Mutating a minibinder against PdeM

The target is the ligase-associated DNA damage response endonuclease PdeM from Sphingobacterium.

Target sequence: MIIHEQEITWAQHTLILTNKKAIYWPAQKTLILSDLHLGKAAHFRRNGIPIPSQIHQRDLDVLEKLLLHYTVDKVIVVGDLIHAHQNGEVLDFKNFLQQFSEIEFILIKGNHDRIADRKILDLGVKAVCNTFHLDGIEFVHEPEKCADYQISGHIHPGVTVRLPTNKHFRLPSYVVSENMIILPAFSQFTGLDTKQSFEKSVNYAILDTGIMAIK

Starting binder sequence: QPPPTEDRIAVMFFYVKKLLPQNGGRVDERLKRRARRAFRRALPESGMTDAALDELLLEIVEYLRAQ

Co-folded model of the target and the binder:
């Protein structure tokens, strides 16, 4: 797996945007991602939607390779970690956390997370918070209009490019403005929101081959 | 198995956007050759002909110039 990087300076910090839908923060040895949606694929399969059985394992494989590639002390998950409780995908995540027991996983819980905090902590997550602050950056699940520097997720941002002959393509993206970063969804099993636009922002579109800034 | 059509378009768009400025904004055989080579390195099993790649490149250049 080749990890392509786009370094940015934001909120006076150096951050590394990866083409693997996660940000590495070198000064804090911290990996930041959002919208892992464990259990979502299994839930949809039980309701007759034909989703490949190995999708969640592929997301955990990507996460593992990121944790082995970078020096990581902390992982901040900016919401939507677990979609459905009590399934094989959640057990796989528990086993994954045991393999990386020296890394502190912190969950920023969104409005839609209905699983009890104790059950999340029992998986091996170190902390469950509504917000988290680290070195001048606020971590929240949903984007908020505020004066502070914030990193959020939830909306699953993407860009649509339409060619002259009505051909088009959609890519997941980071949205980066002066005071906000909105993460793409980490999970491969997600839709994209390409309808929202943000004033004075750059979309960093993600491909397997690299990262592309689109203003 | 060949990748989805949308992925093929996205990959060619990435390389044209990168290579066109390096080629002085000119659409010539050098640009076409470089873009085809980069595309095939990225998607070796795409099944696209040189003619199909060149047509897609021209569409992308038209889009970029209209921006």
């Amino acid at each position: 797996m080749i990890i392509h990087e786009q370094e940015i300076t934001w909120a006076q910090h150096t951050l590394i945007l990866t083409n693997k839908k996660a940000i590495y923060w070198p000064a804090q040895k911290t990996l930041i991602l959002s919208d892992l949606h464990l259990g979502k694929a299994a839930h949809f399969r039980r309701n007759g939607i034909p989703i490949p059985s190995q999708i969640h394992q592929r997301d955990l494989d990507v996460l593992e390779k990121l944790l082995l590639h970078y020096t990581v002390d902390k992982v901040i998950v900016v919401g939507d970690l677990i979609h459905a409780h009590q399934n094989g995908e959640v057990l796989d995540f528990k086993n994954f956390l045991q393999q990386f027991s020296e890394i502190e996983f912190i969950l920023i819980k969104g409005n839609h997370d209905r699983i009890a905090d104790r059950k999340i902590l029992d998986l091996g997550v170190k902390a469950v918070c509504n917000t988290f602050h680290l070195d001048g950056i606020e971590f929240v699940h949903e984007p908020e209009k505020c004066a502070d520097y914030q990193i959020s997720g939830h909306i699953h941002p993407g860009v649509t490019v339409r060619l002259p002959t009505n051909k088009h393509f959609r890519l997941p993206s980071y949205v980066v403005s002066e005071n906000m970063i909105i993460l793409p969804a980490f999970s491969q099993f997600t839709g994209l929101d390409t309808k929202q636009s943000f004033e004075k922002s750059v979309n960093y579109a993600i491909l397997d081959t690299g990262i592309m800034a689109i203003k | 198995q060949p990748p989805p059509t949308e992925d093929r378009i996205a990959v060619m768009f990435f390389y044209v956007k990168k290579l066109l400025p390096q080629n002085g904004g000119r659409v010539d055989e050098r640009l076409k050759r470089r873009a085809r080579r980069a595309f095939r390195r990225a998607l070796p099993e795409s099944g696209m002909t040189d003619a199909a790649l060149d047509e897609l490149l021209l569409e992308i250049v038209e889009y970029l110039r209209a921006q």

All structures and binding effects here are computed predictions, and none has been checked by experiment.

Round 1 changes the binder's isoleucine 9 to valine and glutamate 62 to tyrosine. The pair is strongly disfavored by the calculation. In the starting design, Ile9 on helix 1 rests against the target's Lys167 and Phe169, while Glu62 on helix 3 meets its Pro164. Valine may be too short to fill the same space, but the variant has no reliable modeled position to confirm this.

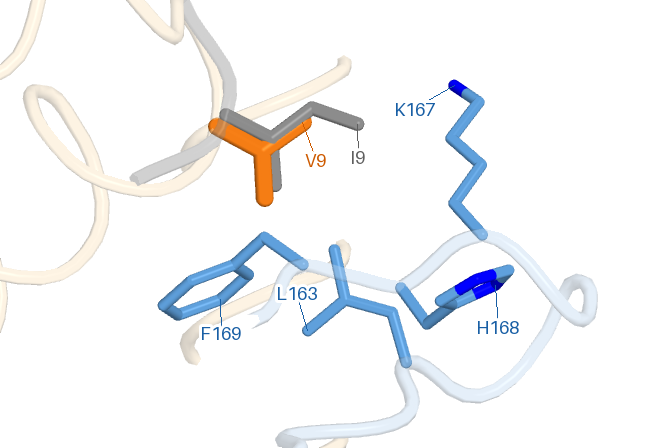
Isoleucine 9 to valine near target Lys167 and Phe169, with the old side chain gray, the new one orange and target residues blue. Dashes in these pictures mark polar contacts in a single prediction; the discussion ignores those that don't recur across predictions.

Round 2 returns to the start with alanine 10 to leucine, glutamate 59 to tryptophan and glutamate 62 to phenylalanine, a set the calculation heavily disfavors. Ala10 sits against target Phe169, and Glu59 has a hydrogen bond to target Thr165 and a salt bridge to target Lys167. The bulkier replacements could crowd these sites, though their contacts are uncertain.

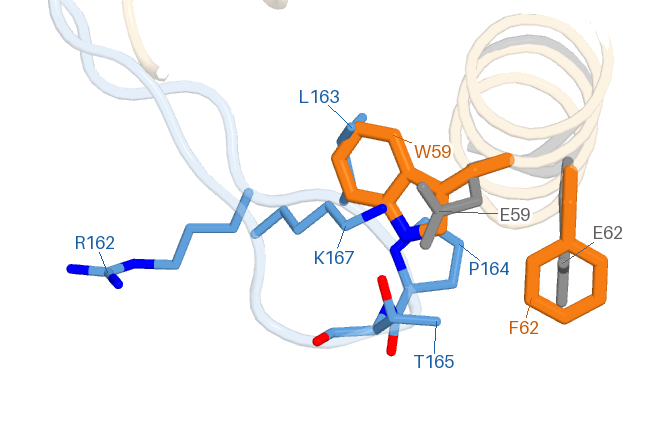
Glutamate 59 to tryptophan and glutamate 62 to phenylalanine, near target Pro164, Thr165 and Lys167.

In round 3, isoleucine 9 to valine and phenylalanine 14 to asparagine are together sharply disfavored. Phe14, on helix 1, covers the target's Leu207, Thr209, Gly210 and Met212. Both mutations remove nonpolar surface, but neither can be blamed alone.

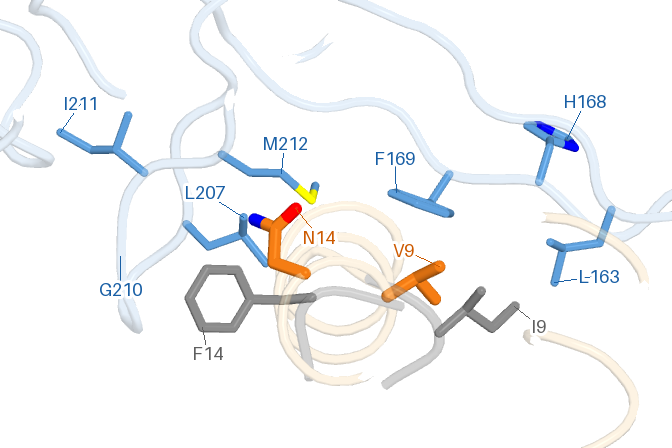
Isoleucine 9 to valine and phenylalanine 14 to asparagine, near target Phe169, Leu207 and Met212.

Round 4 combines glutamate 6 to tryptophan, isoleucine 9 to tyrosine and glutamate 62 to isoleucine. The calculation disfavors this by a wide margin. Glu6 lies against target Phe169 and hydrogen bonds to the backbone of target Arg170. Tryptophan cannot accept a hydrogen bond as glutamate does, and the new rings may compete for room.

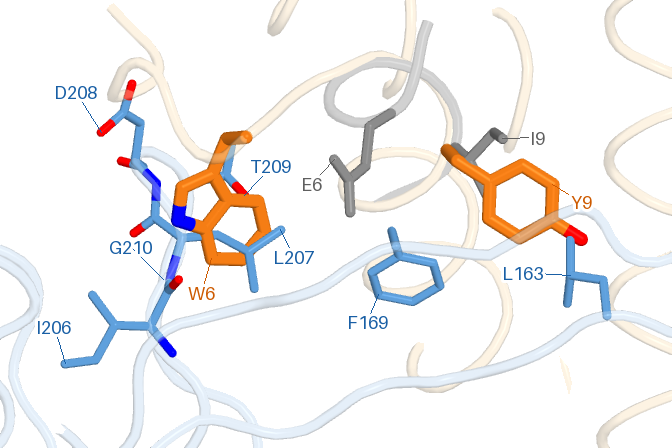
Isoleucine 9 to tyrosine and glutamate 6 to tryptophan, with target Leu163, Phe169 and Leu207.

Phenylalanine 13 to histidine and phenylalanine 14 to isoleucine make up round 5, which is strongly disfavored. Phe13 occupies a hydrophobic patch formed by the target's Val161, Phe169 and Met212. The more polar histidine plausibly suits that patch less well, although the neighboring mutation may also contribute.

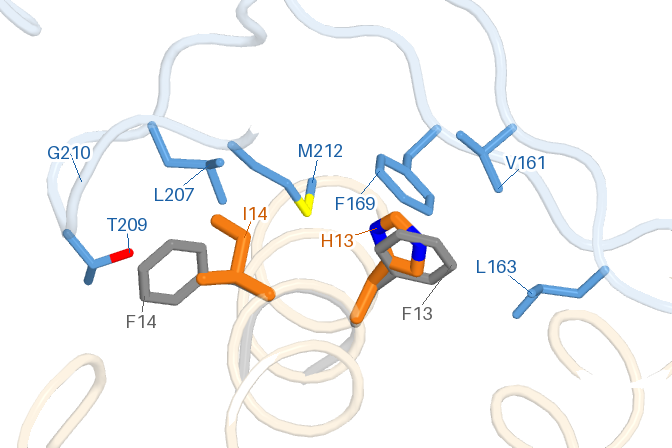
Phenylalanine 13 to histidine and phenylalanine 14 to isoleucine, near target Val161, Phe169 and Met212.

Round 6 tries phenylalanine 14 to isoleucine, lysine 17 to histidine and isoleucine 60 to methionine. The starting design is greatly favored over it. Lys17 originally hydrogen bonds to the backbone of target Ala213, and Ile60 touches target Leu163. The variant cannot be placed with confidence, so contacts do not reveal the cause.

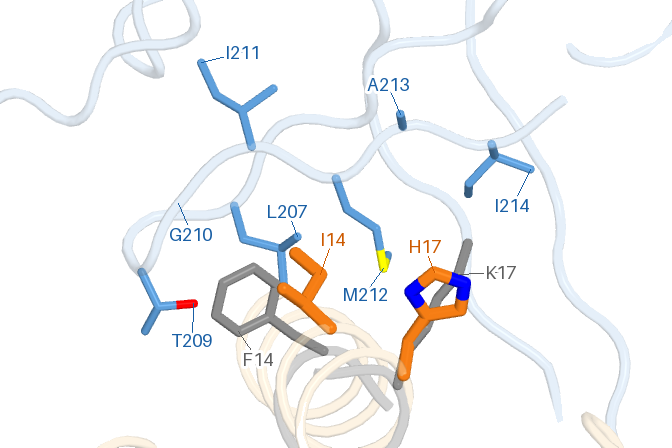
Phenylalanine 14 to isoleucine and lysine 17 to histidine, near target Leu207, Met212 and Ala213.

In round 7, glutamate 6 to methionine comes with valine 11 to phenylalanine, and the calculation heavily disfavors the result. Val11 only grazes target Leu207. Any extra reach from a ring there may fail to offset losing the carboxylate at binder position 6.

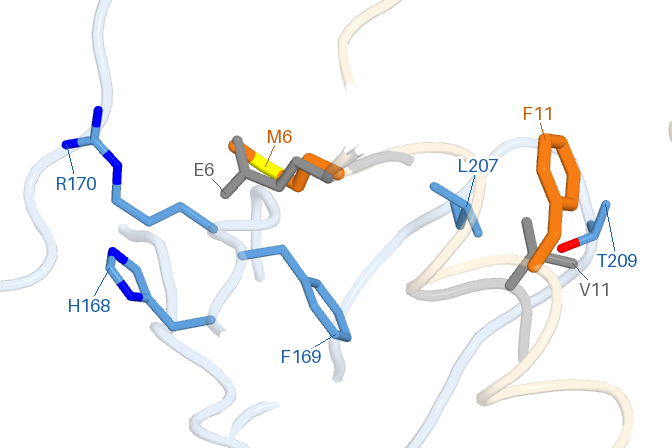
Glutamate 6 to methionine and valine 11 to phenylalanine, with target Phe169, Arg170 and Leu207.

Round 8 changes glutamate 59 to asparagine and glutamate 62 to aspartate. This is strongly disfavored. Both side chains facing the target's Pro164 and Thr165 loop become shorter, and position 59 loses its negative charge. The charge could matter with target Lys167 nearby.

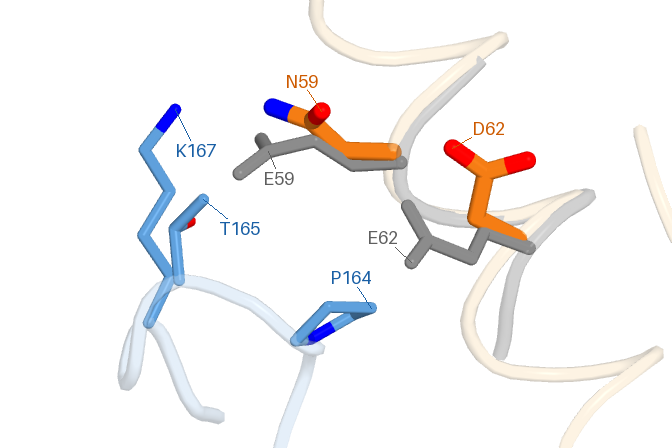
Glutamate 59 to asparagine and glutamate 62 to aspartate, near target Pro164, Thr165 and Lys167.

Round 9 brings phenylalanine 13 to asparagine, phenylalanine 14 to tyrosine and glutamate 59 to lysine, which the calculation sharply disfavors. Likely costs include uncovering the target's hydrophobic patch around Val161 and setting a positive charge beside its Lys167.

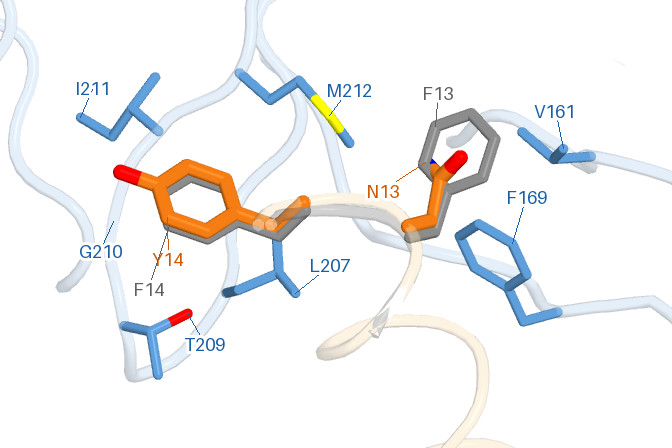
Phenylalanine 13 to asparagine and phenylalanine 14 to tyrosine, near target Val161, Phe169 and Leu207.

Glutamate 6 to histidine and alanine 10 to methionine follow in round 10 and are disfavored by a large margin. Both original residues touch target Phe169 from successive turns of helix 1. Methionine may not fit where alanine does, and histidine may miss the bond to the target backbone.

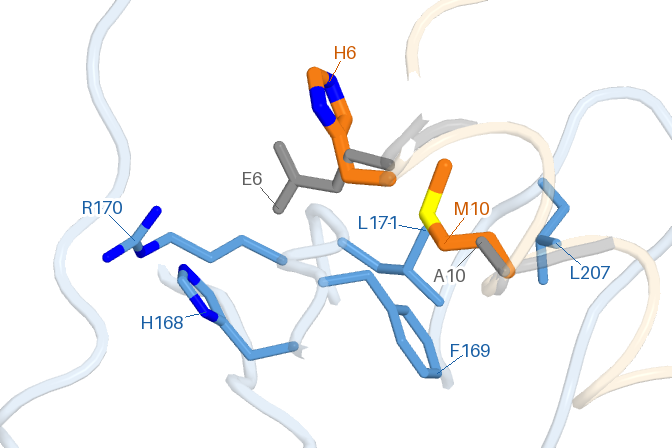
Glutamate 6 to histidine and alanine 10 to methionine, near target Phe169, Arg170 and Leu171.

Round 11 pairs phenylalanine 14 to aspartate with glutamate 59 to arginine. The calculation strongly disfavors them. Aspartate would bring a charge to the target's nonpolar Leu207 and Met212, while arginine could repel its Lys167.

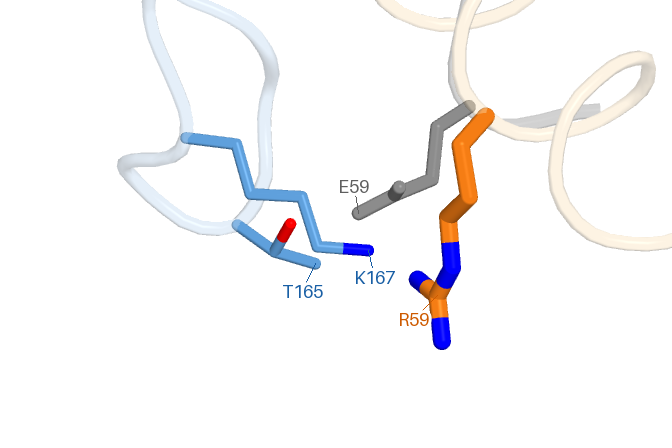
Glutamate 59 to arginine, near target Thr165 and Lys167.

For round 12, the mutations are glutamate 6 to serine, alanine 10 to serine and glutamate 59 to leucine, and the set is heavily disfavored. Ser6 is probably too short to reach the backbone of target Arg170, and a leucine side chain cannot hydrogen bond to target Thr165.

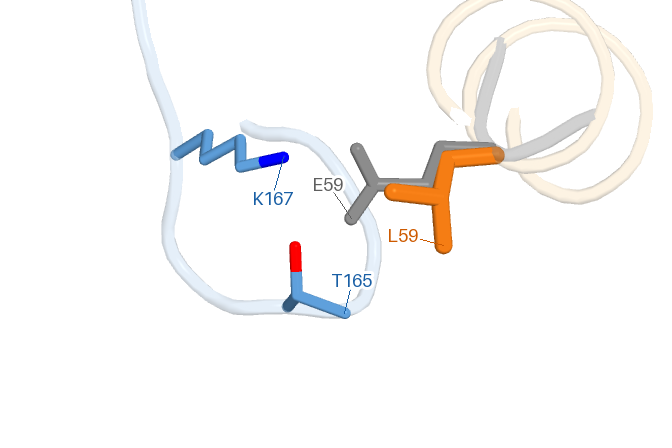
Glutamate 59 to leucine, near target Thr165 and Lys167.

Round 13 makes glutamate 6 to aspartate, isoleucine 9 to leucine and glutamate 59 to methionine. The calculation greatly favors the start over this variant. The first two mutations keep their chemistry but alter reach or shape beside target Phe169. Methionine removes the polar partner of target Thr165, another possible cost.

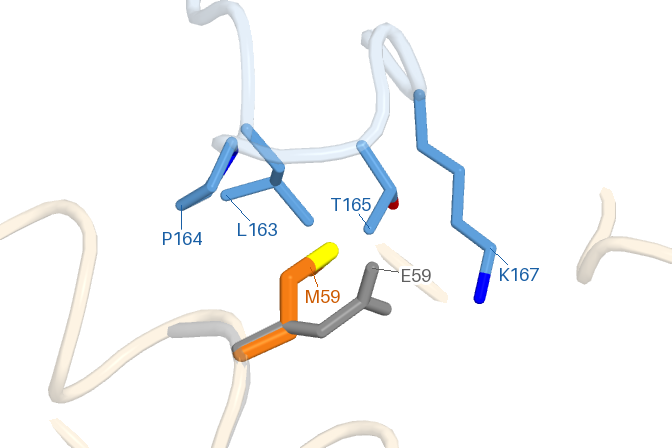
Glutamate 59 to methionine, near target Leu163, Thr165 and Lys167.

In round 14, glutamate 6 to tryptophan and lysine 17 to leucine are strongly disfavored. They replace the side chains that bond to the target backbone at Arg170 and Ala213. As with every variant up to here, no dependable bound arrangement emerges, so the new contacts are unknown. The start remains the best design so far.

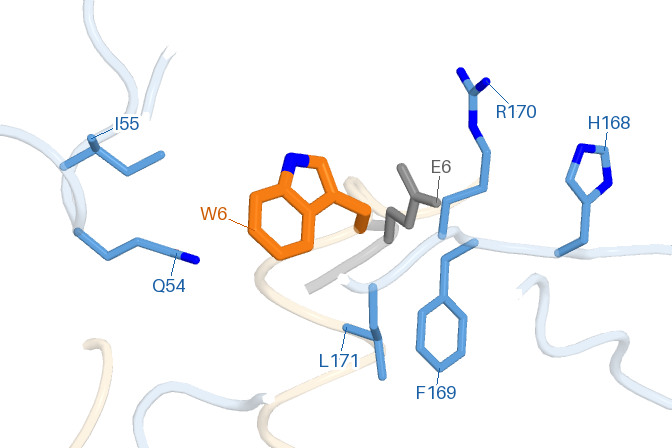
Glutamate 6 to tryptophan, with target His168, Phe169 and Arg170.

Round 16's mutations are not mixed with those of round 15, which changes glutamate 6 to serine, phenylalanine 14 to glutamine and tyrosine 63 to glutamate and is sharply disfavored. Tyr63, on helix 3, lies along the target from Val161 to Pro164. Glutamate seems a poor substitute for that broad ring, though its effect is not isolated.

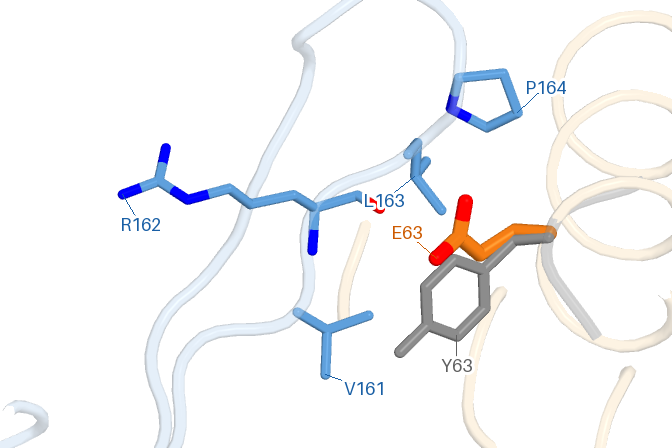
Tyrosine 63 to glutamate, near target Val161, Arg162, Leu163 and Pro164.

Round 16 combines phenylalanine 14 to asparagine with lysine 17 to valine, and the calculation neither clearly favors nor disfavors it. Asn14 touches target Leu207 and Asp208 and hydrogen bonds to the latter's backbone, while its own backbone bonds to target Thr209. Val17 trades the bond to target Ala213 for contact with Leu207. The binder's Phe13 also reaches that leucine, and its Lys18 meets target Thr209. These gains may compensate for the lost ring, but the starting design is kept.

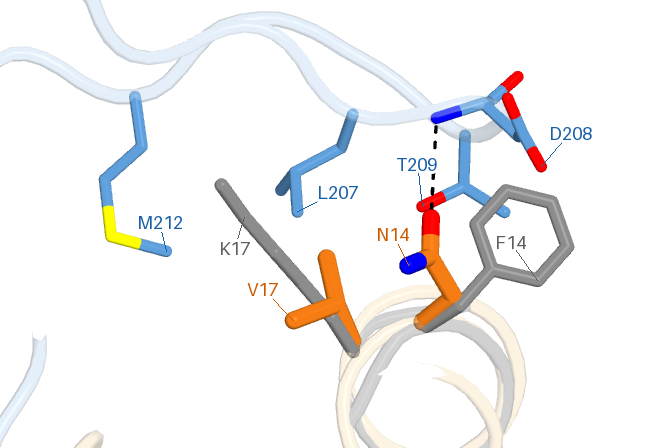
Phenylalanine 14 to asparagine and lysine 17 to valine, near target Leu207, Asp208 and Thr209.

Round 17 tries methionine 12 to phenylalanine and glutamate 59 to aspartate. The pair is strongly favored by the calculation and gives the new best design so far. Asp59 loses the salt bridge to target Lys167 but keeps the hydrogen bond to target Thr165, adds one to that residue's backbone and touches target Leu163. Binder Phe13 also gains contact with target Ile214. The shorter acid appears to fit this loop more closely. Position 12 has no consistent target contact before or after, but an indirect contribution cannot be excluded.

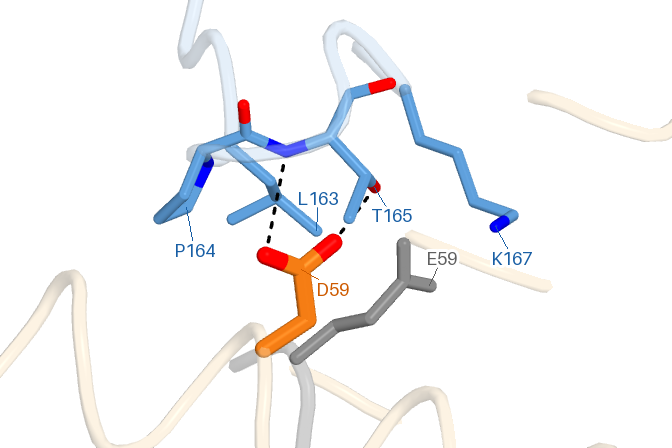
Glutamate 59 to aspartate, near target Leu163, Thr165 and Lys167.

Building on that design, round 18 adds aspartate 7 to glutamine, arginine 8 to glutamate and glutamate 62 to alanine. The calculation favors the set, and it is kept. Positions 7 and 8 make no lasting target contact in either version, Ala62 only brushes target Pro164 where glutamate rested against it, and binder Pro4 now meets target Lys167. These contacts do not clearly explain the gain.

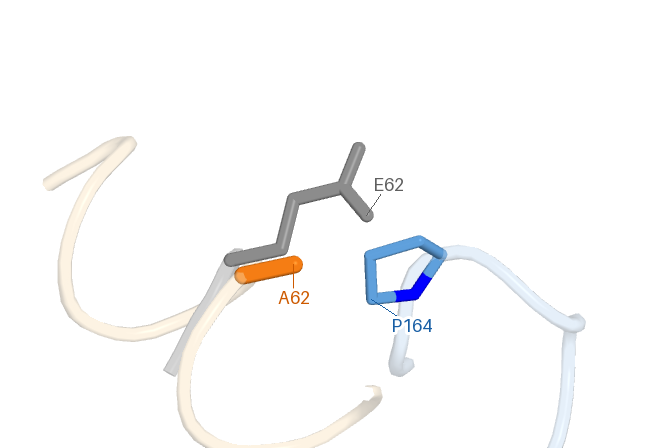
Glutamate 62 to alanine, near target Pro164.

The best design overall carries Gln7, Glu8, Phe12, Asp59 and Ala62. It is strongly favored over the start, and its interface is predicted with confidence.

Final binder sequence: QPPPTEQEIAVFFFYVKKLLPQNGGRVDERLKRRARRAFRRALPESGMTDAALDELLLDIVAYLRAQ

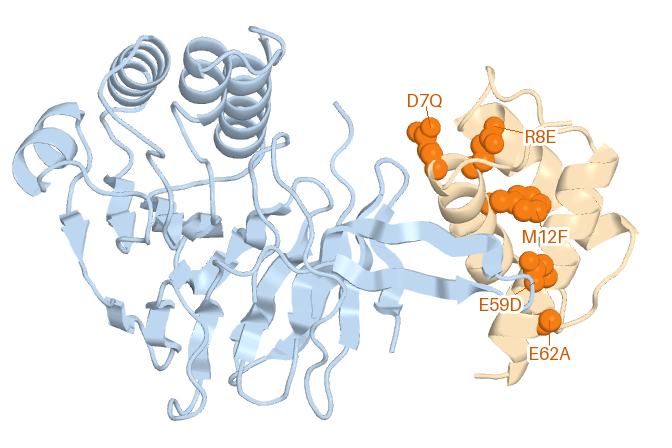
The final complex, with the target pale blue, the binder pale orange and side chains that differ from the start as orange spheres.

For this target, the predictions favor a binder that covers the nonpolar side chains of its strands. On helix 1, Ile9 and a small Ala10 meet target Phe169, while an aromatic Phe13 spans target Val161, Leu163, Phe169 and Met212. Phe14 covers target Leu207 and Met212, although asparagine paired with Val17 does about as well. On helix 3, a hydrophobic Ile60 and an aromatic Tyr63 lie against target Leu163.

Around that center, the predictions favor acids of particular lengths: Glu6, which in the final model bonds to target His168 and Arg170, and the shorter Asp59 at target Thr165. Position 62 can be as small as alanine. The calculation disfavors combinations that replace Glu6 or Ile9, enlarge Ala10, put polar residues in place of Phe13 or Tyr63, or remove the acid at position 59. Because every round changes several residues at once, these preferences for individual positions remain inferences.